# Fitting a nanobody to a PUA-like domain

A surface that mixes oily side chains with lysines and arginines poses an awkward chemical problem. A binder has to cover the nonpolar parts without cutting charged groups off from water and leaving them unpaired. Here that surface belongs to the rRNA small subunit methyltransferase F RNA-binding PUA-like domain-containing protein of a candidate division WOR-3 bacterium. The sequence may be just one domain of it.

Target: MVEKILKEIKNRFGIPEEVFTNWKLVLAGDLWIMSDEAYAFPIKNFSRRGIRLVRVYRDGYKLTTAGIQIFGKYATRNVLEISPEQVEDYLEGKDLFMNSSNVENGQVIVKCGDDYLGSGLYVNGKIKNQLPKGRRWY

Starting nanobody: QVQLQESGGGLVQPGGSLRLSCIASGRTYLASAMGWFRQVPGKERTFVSGIEIFDDDTYYVNSVKGRFTISRDRAKNTVYLQMNSLKPEDTAVYYCAAAVLSNMKIYWGQGTQVTVSS

Predicted structure:
Amino acid sequence: MVEKILKEIKNRFGIPEEVFTNWKLVLAGDLWIMSDEAYAFPIKNFSRRGIRLVRVYRDGYKLTTAGIQIFGKYATRNVLEISPEQVEDYLEGKDLFMNSSNVENGQVIVKCGDDYLGSGLYVNGKIKNQLPKGRRWY
Amino acid sequence: QVQLQESGGGLVQPGGSLRLSCIASGRTYLASAMGWFRQVPGKERTFVSGIEIFDDDTYYVNSVKGRFTISRDRAKNTVYLQMNSLKPEDTAVYYCAAAVLSNMKIYWGQGTQVTVSS
């Protein structure tokens, strides 16, 4: 099942499966990265060291914001550049209106310059913000 | 890329309370987790409490569970550590930390002294 999930991510975003070989991946409902080299807060109870990479739903997979921040730089498809002026709107949870021919309807990776910010849902020129309310800055 | 400034330390009697604050500035949207470490002179810096920014999951070292509470105010880019039922062994310099996954770096504050003494 891990191989299927990584193939789906590659199909959607072009992220090569090889970028994950140096990471310990564990399927426990969702797909997790289990490496404390990538995480700042060592916890005596090692059961809490993981980073959720992919949410697993009945009918699909969704790359998480954390996954985008680590691995978005390897993506070659469905990556949407926003302007510095749009970054505040995005981080506040607002939808964005853009005309882009470089992305397909569905999940997109939102970036500004070298900053891979998180997820969006692109539908015909509109980007619905997919930052959870609990992760928004206000 | 991320700057951190702690406040709220001080001298308190055993059983007392303090609230630490950590204000983040700069490219704060790069942080995936924030938290608190503490250091006693001559020893290494150790984890106290952390919060994952994306899921708001919280973590505590066992010695502070039930006494310390980490929280944040997203609008102010601030993380708090409410410290209750303080003990002499909680005496340390407390450091705020932010983890940035995109470059695998931890950013540190300057530290705030907490002293628990009668």
């Amino acid at each position: 099942m891990v191989e299927k999930i990584l193939k789906e991510i590659k199909n959607r975003f072009g992220i090569p499966e090889e970028v994950f070989t140096n990471w310990k991946l564990v399927l426990a409902g969702d797909l997790w990265i289990m490496s404390d080299e990538a995480y700042a807060f060592p916890i005596k109870n090692f059961s809490r060291r993981g980073i959720r990479l992919v949410r697993v739903y009945r009918d699909g997979y969704k790359l998480t914001t954390a996954g985008i921040q680590i691995f978005g730089k390897y993506a070659t498809r469905n990556v949407l550049e926003i302007s510095p002026e749009q970054v505040e709107d995005y981080l506040e949870g607002k939808d964005l209106f853009m005309n882009s021919s470089n992305v397909e309807n569905g999940q997109v990776i939102v970036k500004c310059g070298d900053d891979y910010l998180g997820s969006g849902l692109y539908v015909n020129g509109k980007i619905k913000n997919q930052l959870p309310k609990g992760r928004r800055w206000y | 890329q991320v700057q951190l400034q702690e406040s709220g330390g001080g001298l308190v009697q055993p059983g007392g309370s303090l609230r630490l604050s950590c204000i983040a500035s700069g490219r704060t949207y790069l942080a995936s987790a924030m938290g608190w470490f503490r250091q006693v002179p001559g020893k290494e810096r150790t984890f106290v409490s952390g919060i994952e920014i994306f899921d708001d999951d919280t973590y505590y070292v066992n010695s502070v569970k039930g006494r310390f509470t980490i929280s944040r105010d997203r609008a102010k880019n601030t993380v708090y550590l409410q410290m209750n039922s303080l003990k002499p062994e909680d005496t340390a310099v407390y450091y705020c930390a932010a983890a940035v996954l995109s470059n695998m770096k931890i950013y540190w504050g300057q530290g705030t002294q907490v002293t628990v003494s009668s």

All structures and effects on binding here are a prediction model's estimates, and none is measured. Numbering is sequential along each chain, with no antibody scheme. Each design makes replacements in the template, the best nanobody so far. The starting template has no reliable predicted position on the target.

1. What does R27M/M34Y do in CDR1? The pair is computed to be unfavorable. It exchanges a positive charge for a nonpolar chain and a flexible methionine for a bulky ring. Neither version docks convincingly, so no contacts explain the result, and the template stays.

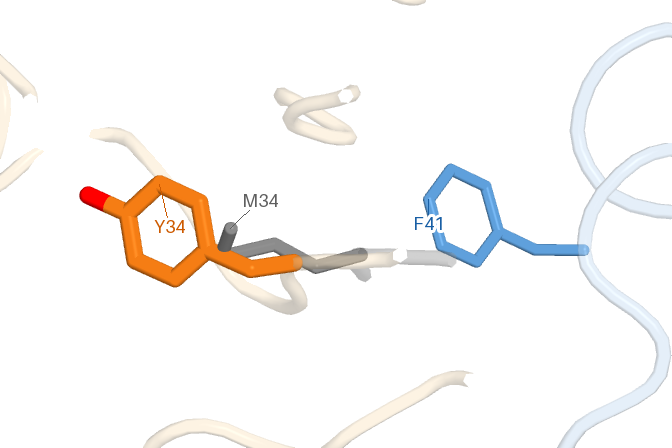
Binder M34Y near target F41, with the old side chain gray, the new one orange and the target's residues blue. The close-ups each come from a single predicted structure, whose polar contacts are dashed; the text goes by what most predictions agree on, which may be fewer bonds.

2. How does E52R/L101V fare across CDR2 and CDR3? The prediction is unfavorable, and both replacements are dropped. One reverses a charge and the other shortens a hydrophobic side chain. With the pose uncertain before and after, neither can be singled out.

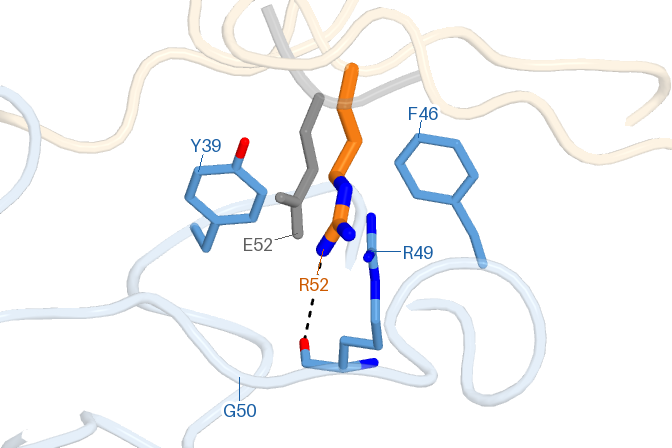
Binder E52R with target Y39, F46, R49 and G50.

3. What about S102Y in CDR3? This replacement is computed to be unfavorable by itself. Tyrosine keeps a hydroxyl and adds an aromatic ring, but no dependable pose shows where that ring would sit. The binder keeps its serine.

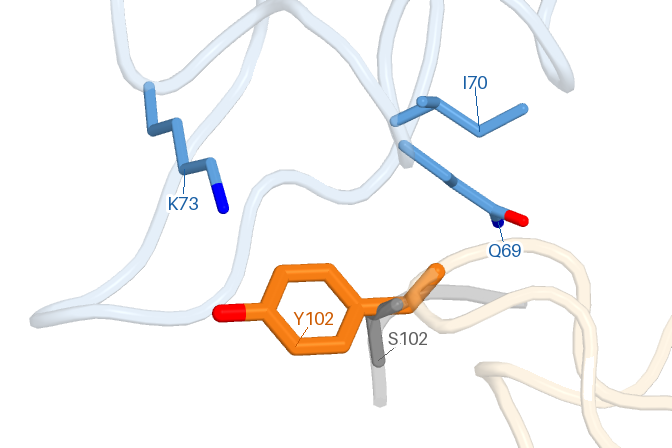
Binder S102Y with target Q69, I70 and K73.

4. What happens with Y29R/Y59K, in CDR1 and CDR2? The design comes out unfavorable in the calculation and is set aside. Two aromatic rings give way to flexible positive side chains, which might suit a target rich in basic residues poorly. The pose is too uncertain to check that.

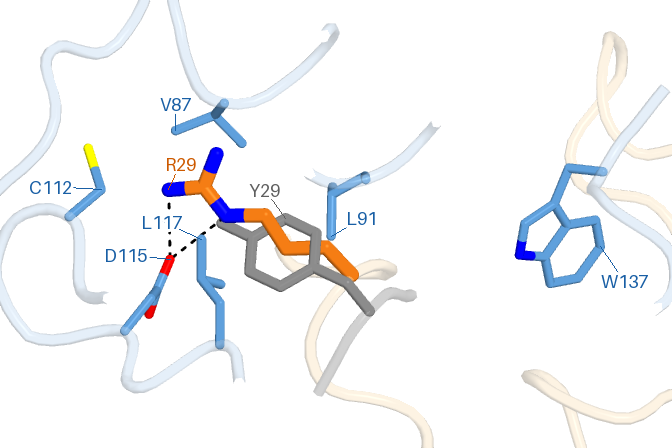
Binder Y29R with target L91, D115, L117 and W137.

5. Does T28E/L30W change matters in CDR1? Together they are computed to be unfavorable. The loop gains an acid and a much larger ring system, yet the nanobody still has no trustworthy position to interpret. The template is unchanged.

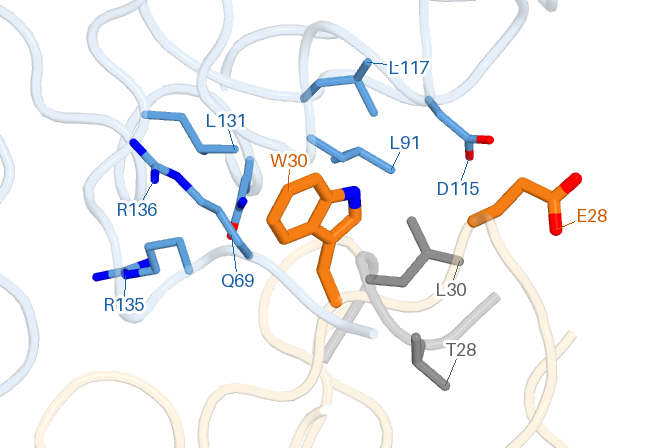
Binder T28E/L30W with target Q69, L91, D115, R135 and R136.

6. What is the effect of F54Y in CDR2? It is computed to be about neutral. The replacement adds only a hydroxyl to the ring, and the docking remains unresolved. Phenylalanine stays in the template.

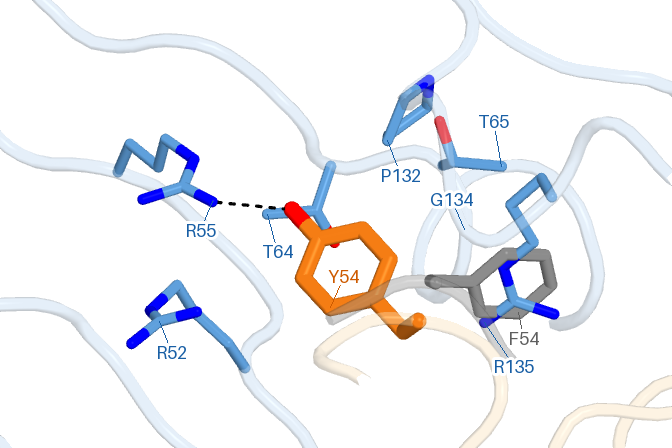
Binder F54Y with target T65, P132, G134 and R135.

7. How does CDR2 take I53V/D57E? The computed effect is unfavorable, so neither is kept. Both are conservative, with one carbon removed from a branched side chain and one added to an acid. There are again no reliable contacts to explain the outcome.

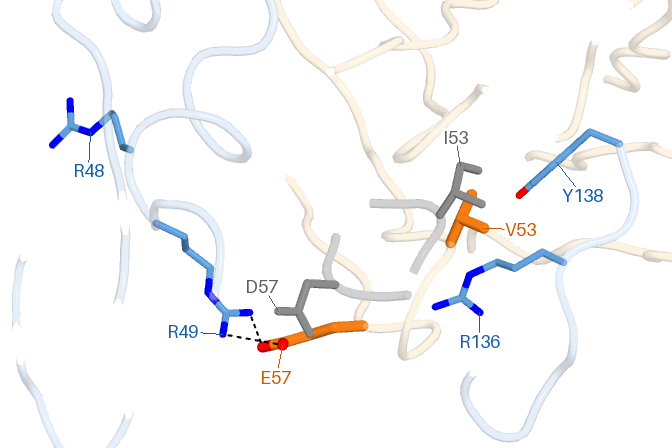
Binder I53V/D57E with target R48, R49, R136 and Y138.

8. What comes of D56E/Y59Q in the same loop? The pair is computed to be favorable and becomes the template. A credible pose now appears, in which binder Q59 lies against target F46, S47 and R48 and hydrogen bonds to R48. Binder E56 makes no consistent contact. It is tempting to credit the glutamine, but the two replacements come together and there is no firm earlier pose for comparison.

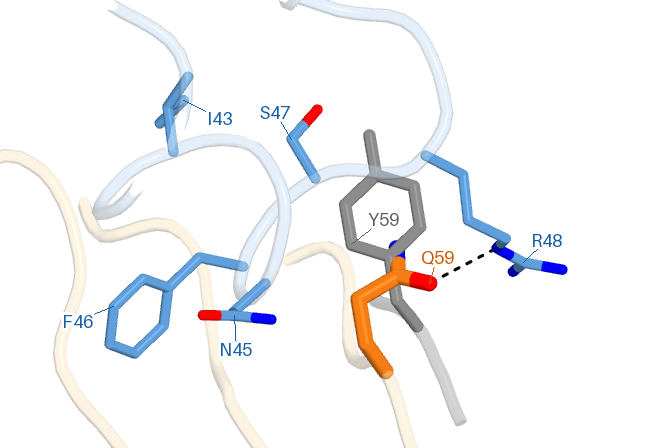
Binder Y59Q with target N45, F46, S47 and R48.

9. What does E52N/F54D do to CDR2? The prediction is favorable, and both are carried forward. Binder E52 packs against and hydrogen bonds to target S47, whereas N52 only grazes target F46 and S47. Binder F54 rests on target T65, while D54 forms a salt bridge with target R135. Elsewhere, binder D57 pairs with target R48 and binder I53 meets target G134, as binder M34 and I53 leave target W137. Matching two arginines with acids plausibly outweighs the lost packing.

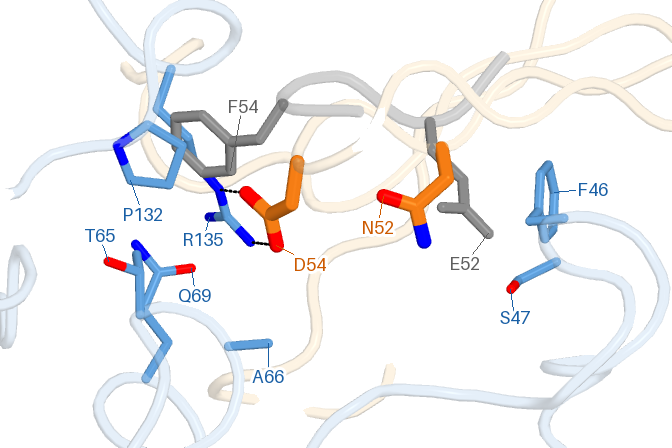
Binder E52N/F54D with target F46, S47, T65 and R135.

10. What follows from A33S/D54E, in CDR1 and CDR2? The pair is computed to make little difference, and the template stays. Binder position 33 packs on target F46 as either alanine or serine. Binder E54 keeps the salt bridge to target R135 and also reaches target P132. Meanwhile, binder Y29 loses a backbone hydrogen bond to that arginine, and binder I53 leaves target G134. Either length of acid appears workable at 54.

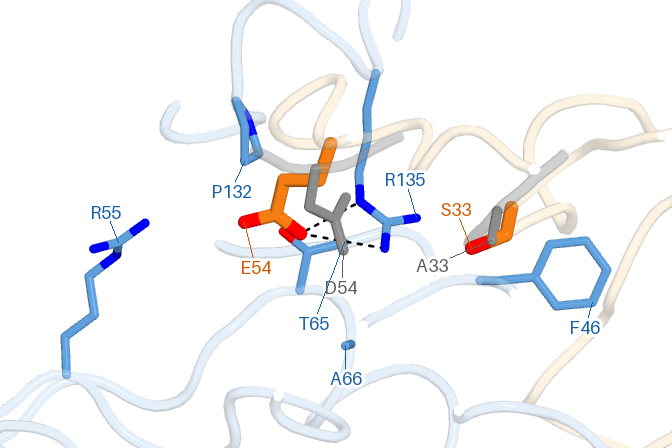
Binder A33S/D54E with target F46, P132 and R135.

11. And L30H/D54N, in the same two loops? This design is computed to be strongly unfavorable and is discarded. In the template, binder L30 only brushes target Q69, D115 and R135, while binder D54 pairs with R135. After the replacements, no reliable pose remains. Asparagine has nearly the shape of aspartate without its charge, so the missing salt bridge is a likely cause, though the histidine may contribute.

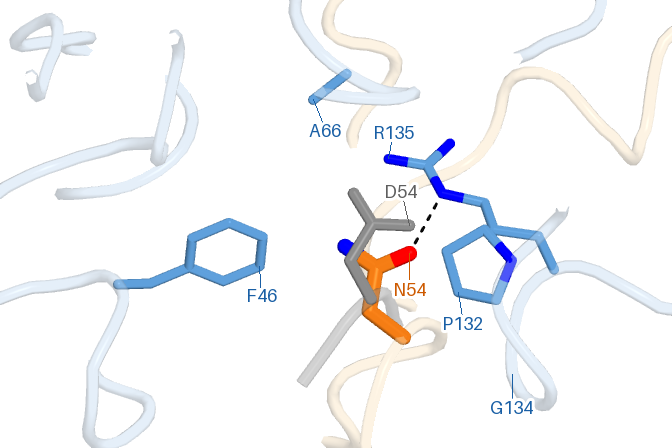
Binder D54N with target A66, P132, G134 and R135.

12. How does D54G/D55Y play out in CDR2? Its computed effect is heavily unfavorable, and the template stands. The pair removes both the acid that pairs with target R135 and a neighboring one that lightly touches target R52. The pose becomes uncertain. This again suggests that the template relies on charge at 54, although a more flexible backbone or the new ring could also matter.

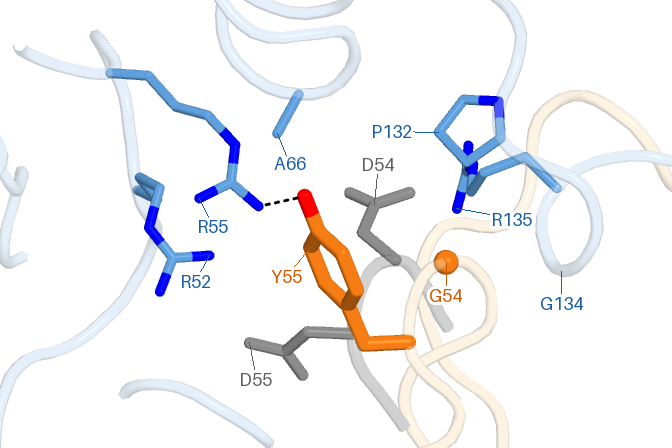
Binder D54G/D55Y with target R52, R55, P132 and R135.

13. What about M34L in CDR1? The calculation finds it essentially neutral, so methionine stays. Both side chains make only glancing contact with target F46, which may explain the indifference. Binder Y29 loses backbone hydrogen bonds to target Q69 and R135, and binder Q59 slips off target S47, at no evident net cost.

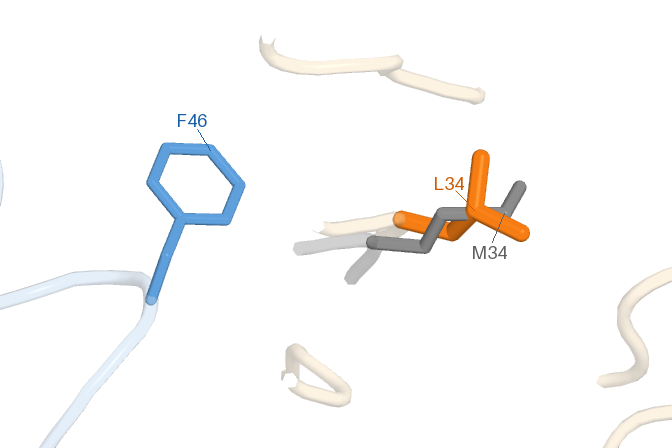
Binder M34L with target F46.

14. What does A31E/M104V do in CDR1 and CDR3? The pair is computed to be very unfavorable and is not kept. In the template, binder A31 just reaches target R135, and binder M104 lies on a hydrophobic patch of target W23, F41 and I70. The new design cannot be placed with confidence. A short, branched valine may fail to cover that patch, or the glutamate may not fit where alanine does.

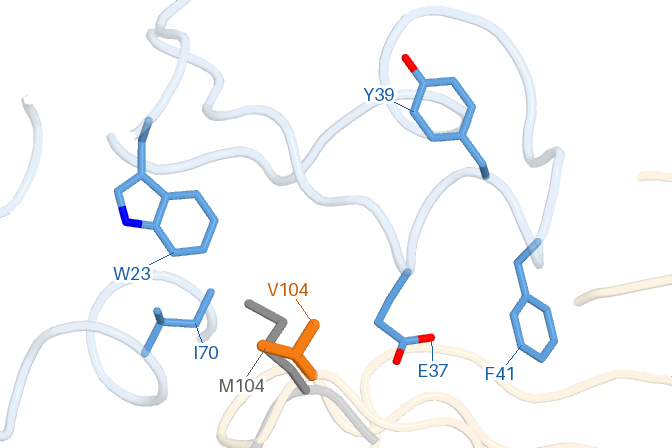
Binder M104V with target W23, Y39, F41 and I70.

15. How does I53K/D57E fare in CDR2? It is computed to be favorable and becomes the template. Binder I53 packs on target G134 and R135, while K53 touches only R135. Binder E57 keeps the salt bridge to target R48 and now packs against it too. Binder Y29 loses its backbone hydrogen bond to target R135, and binder Q59 leaves target S47. The longer acid may fit its arginine better, but D57E also appears in unfavorable design 7, with a different partner and template. The contacts do not explain why lysine would suit a place beside an arginine.

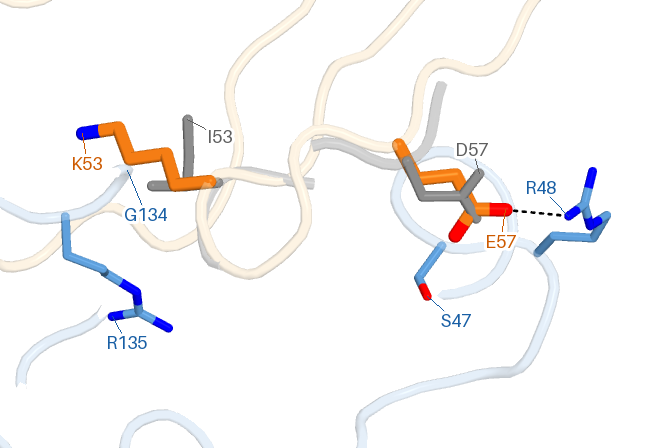
Binder I53K/D57E with target S47, R48, G134 and R135.

16. What happens when Q59Y restores the original CDR2 residue? The replacement is computed to be favorable and is kept. Binder Q59 by now packs only on target R48, whereas Y59 covers target F46, S47 and R48 and hydrogen bonds to the R48 backbone. Binder E56 also gains contact with target G134. The broad ring probably covers this stretch better than glutamine does. The gain in design 8 may therefore have come from D56E, or depended on the loop as it then stood.

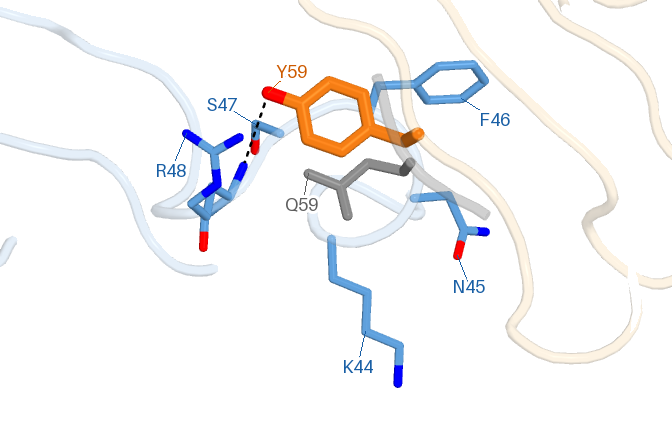
Binder Q59Y with target N45, F46, S47 and R48.

The best nanobody overall is design 16, which carries E52N/I53K/F54D/D56E/D57E, all in CDR2. It is computed to be far more favorable than the start, and its interface is predicted with confidence.

Final nanobody: QVQLQESGGGLVQPGGSLRLSCIASGRTYLASAMGWFRQVPGKERTFVSGINKDDEETYYVNSVKGRFTISRDRAKNTVYLQMNSLKPEDTAVYYCAAAVLSNMKIYWGQGTQVTVSS

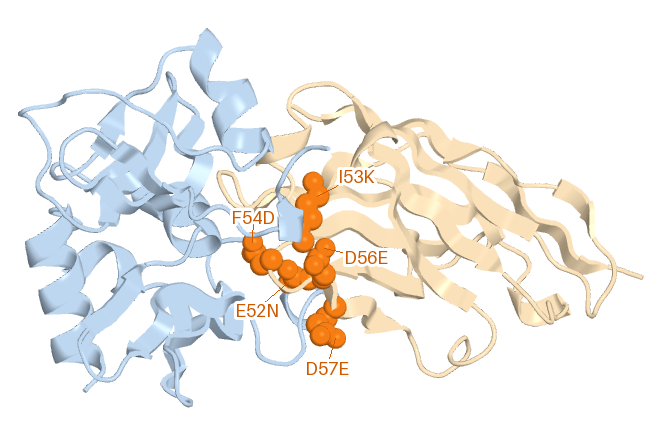
The final complex, with the target pale blue, the binder pale orange and side chains that differ from the start as orange spheres.

For this target, the predictions favor a binder that pairs two arginines with acids: aspartate or glutamate at binder 54 for target R135, and an acid at binder 57 for target R48. They favor tyrosine at binder 59 to cover target F46 through R48. Binder N52 hydrogen bonds to the target F46 backbone, while binder K53 and E56 touch target R135 and G134, though their separate contributions are unknown.

The rest of the modelled interface comes from original residues. Hydrophobic CDR3 side chains cover the nonpolar surface, with binder L101 on target F41, I51, A66 and I70, binder M104 on target W23 and F41, and binder I106 on target P42. Binder A33, F37 and A99 surround target F46. In CDR1, binder R27 forms a salt bridge with target D115, and binder Y29 hydrogen bonds to that acid while packing on target L91, L117 and W137. Framework R72 and R74 of the binder hydrogen bond to the target backbone at G134 and K133.

The predictions argue against neutralizing binder 54, shortening L101 or M104, or replacing R27 or Y29, although each of those warnings rests on paired replacements. Tyrosine at binder 102 is disfavored on its own, at least in the starting nanobody.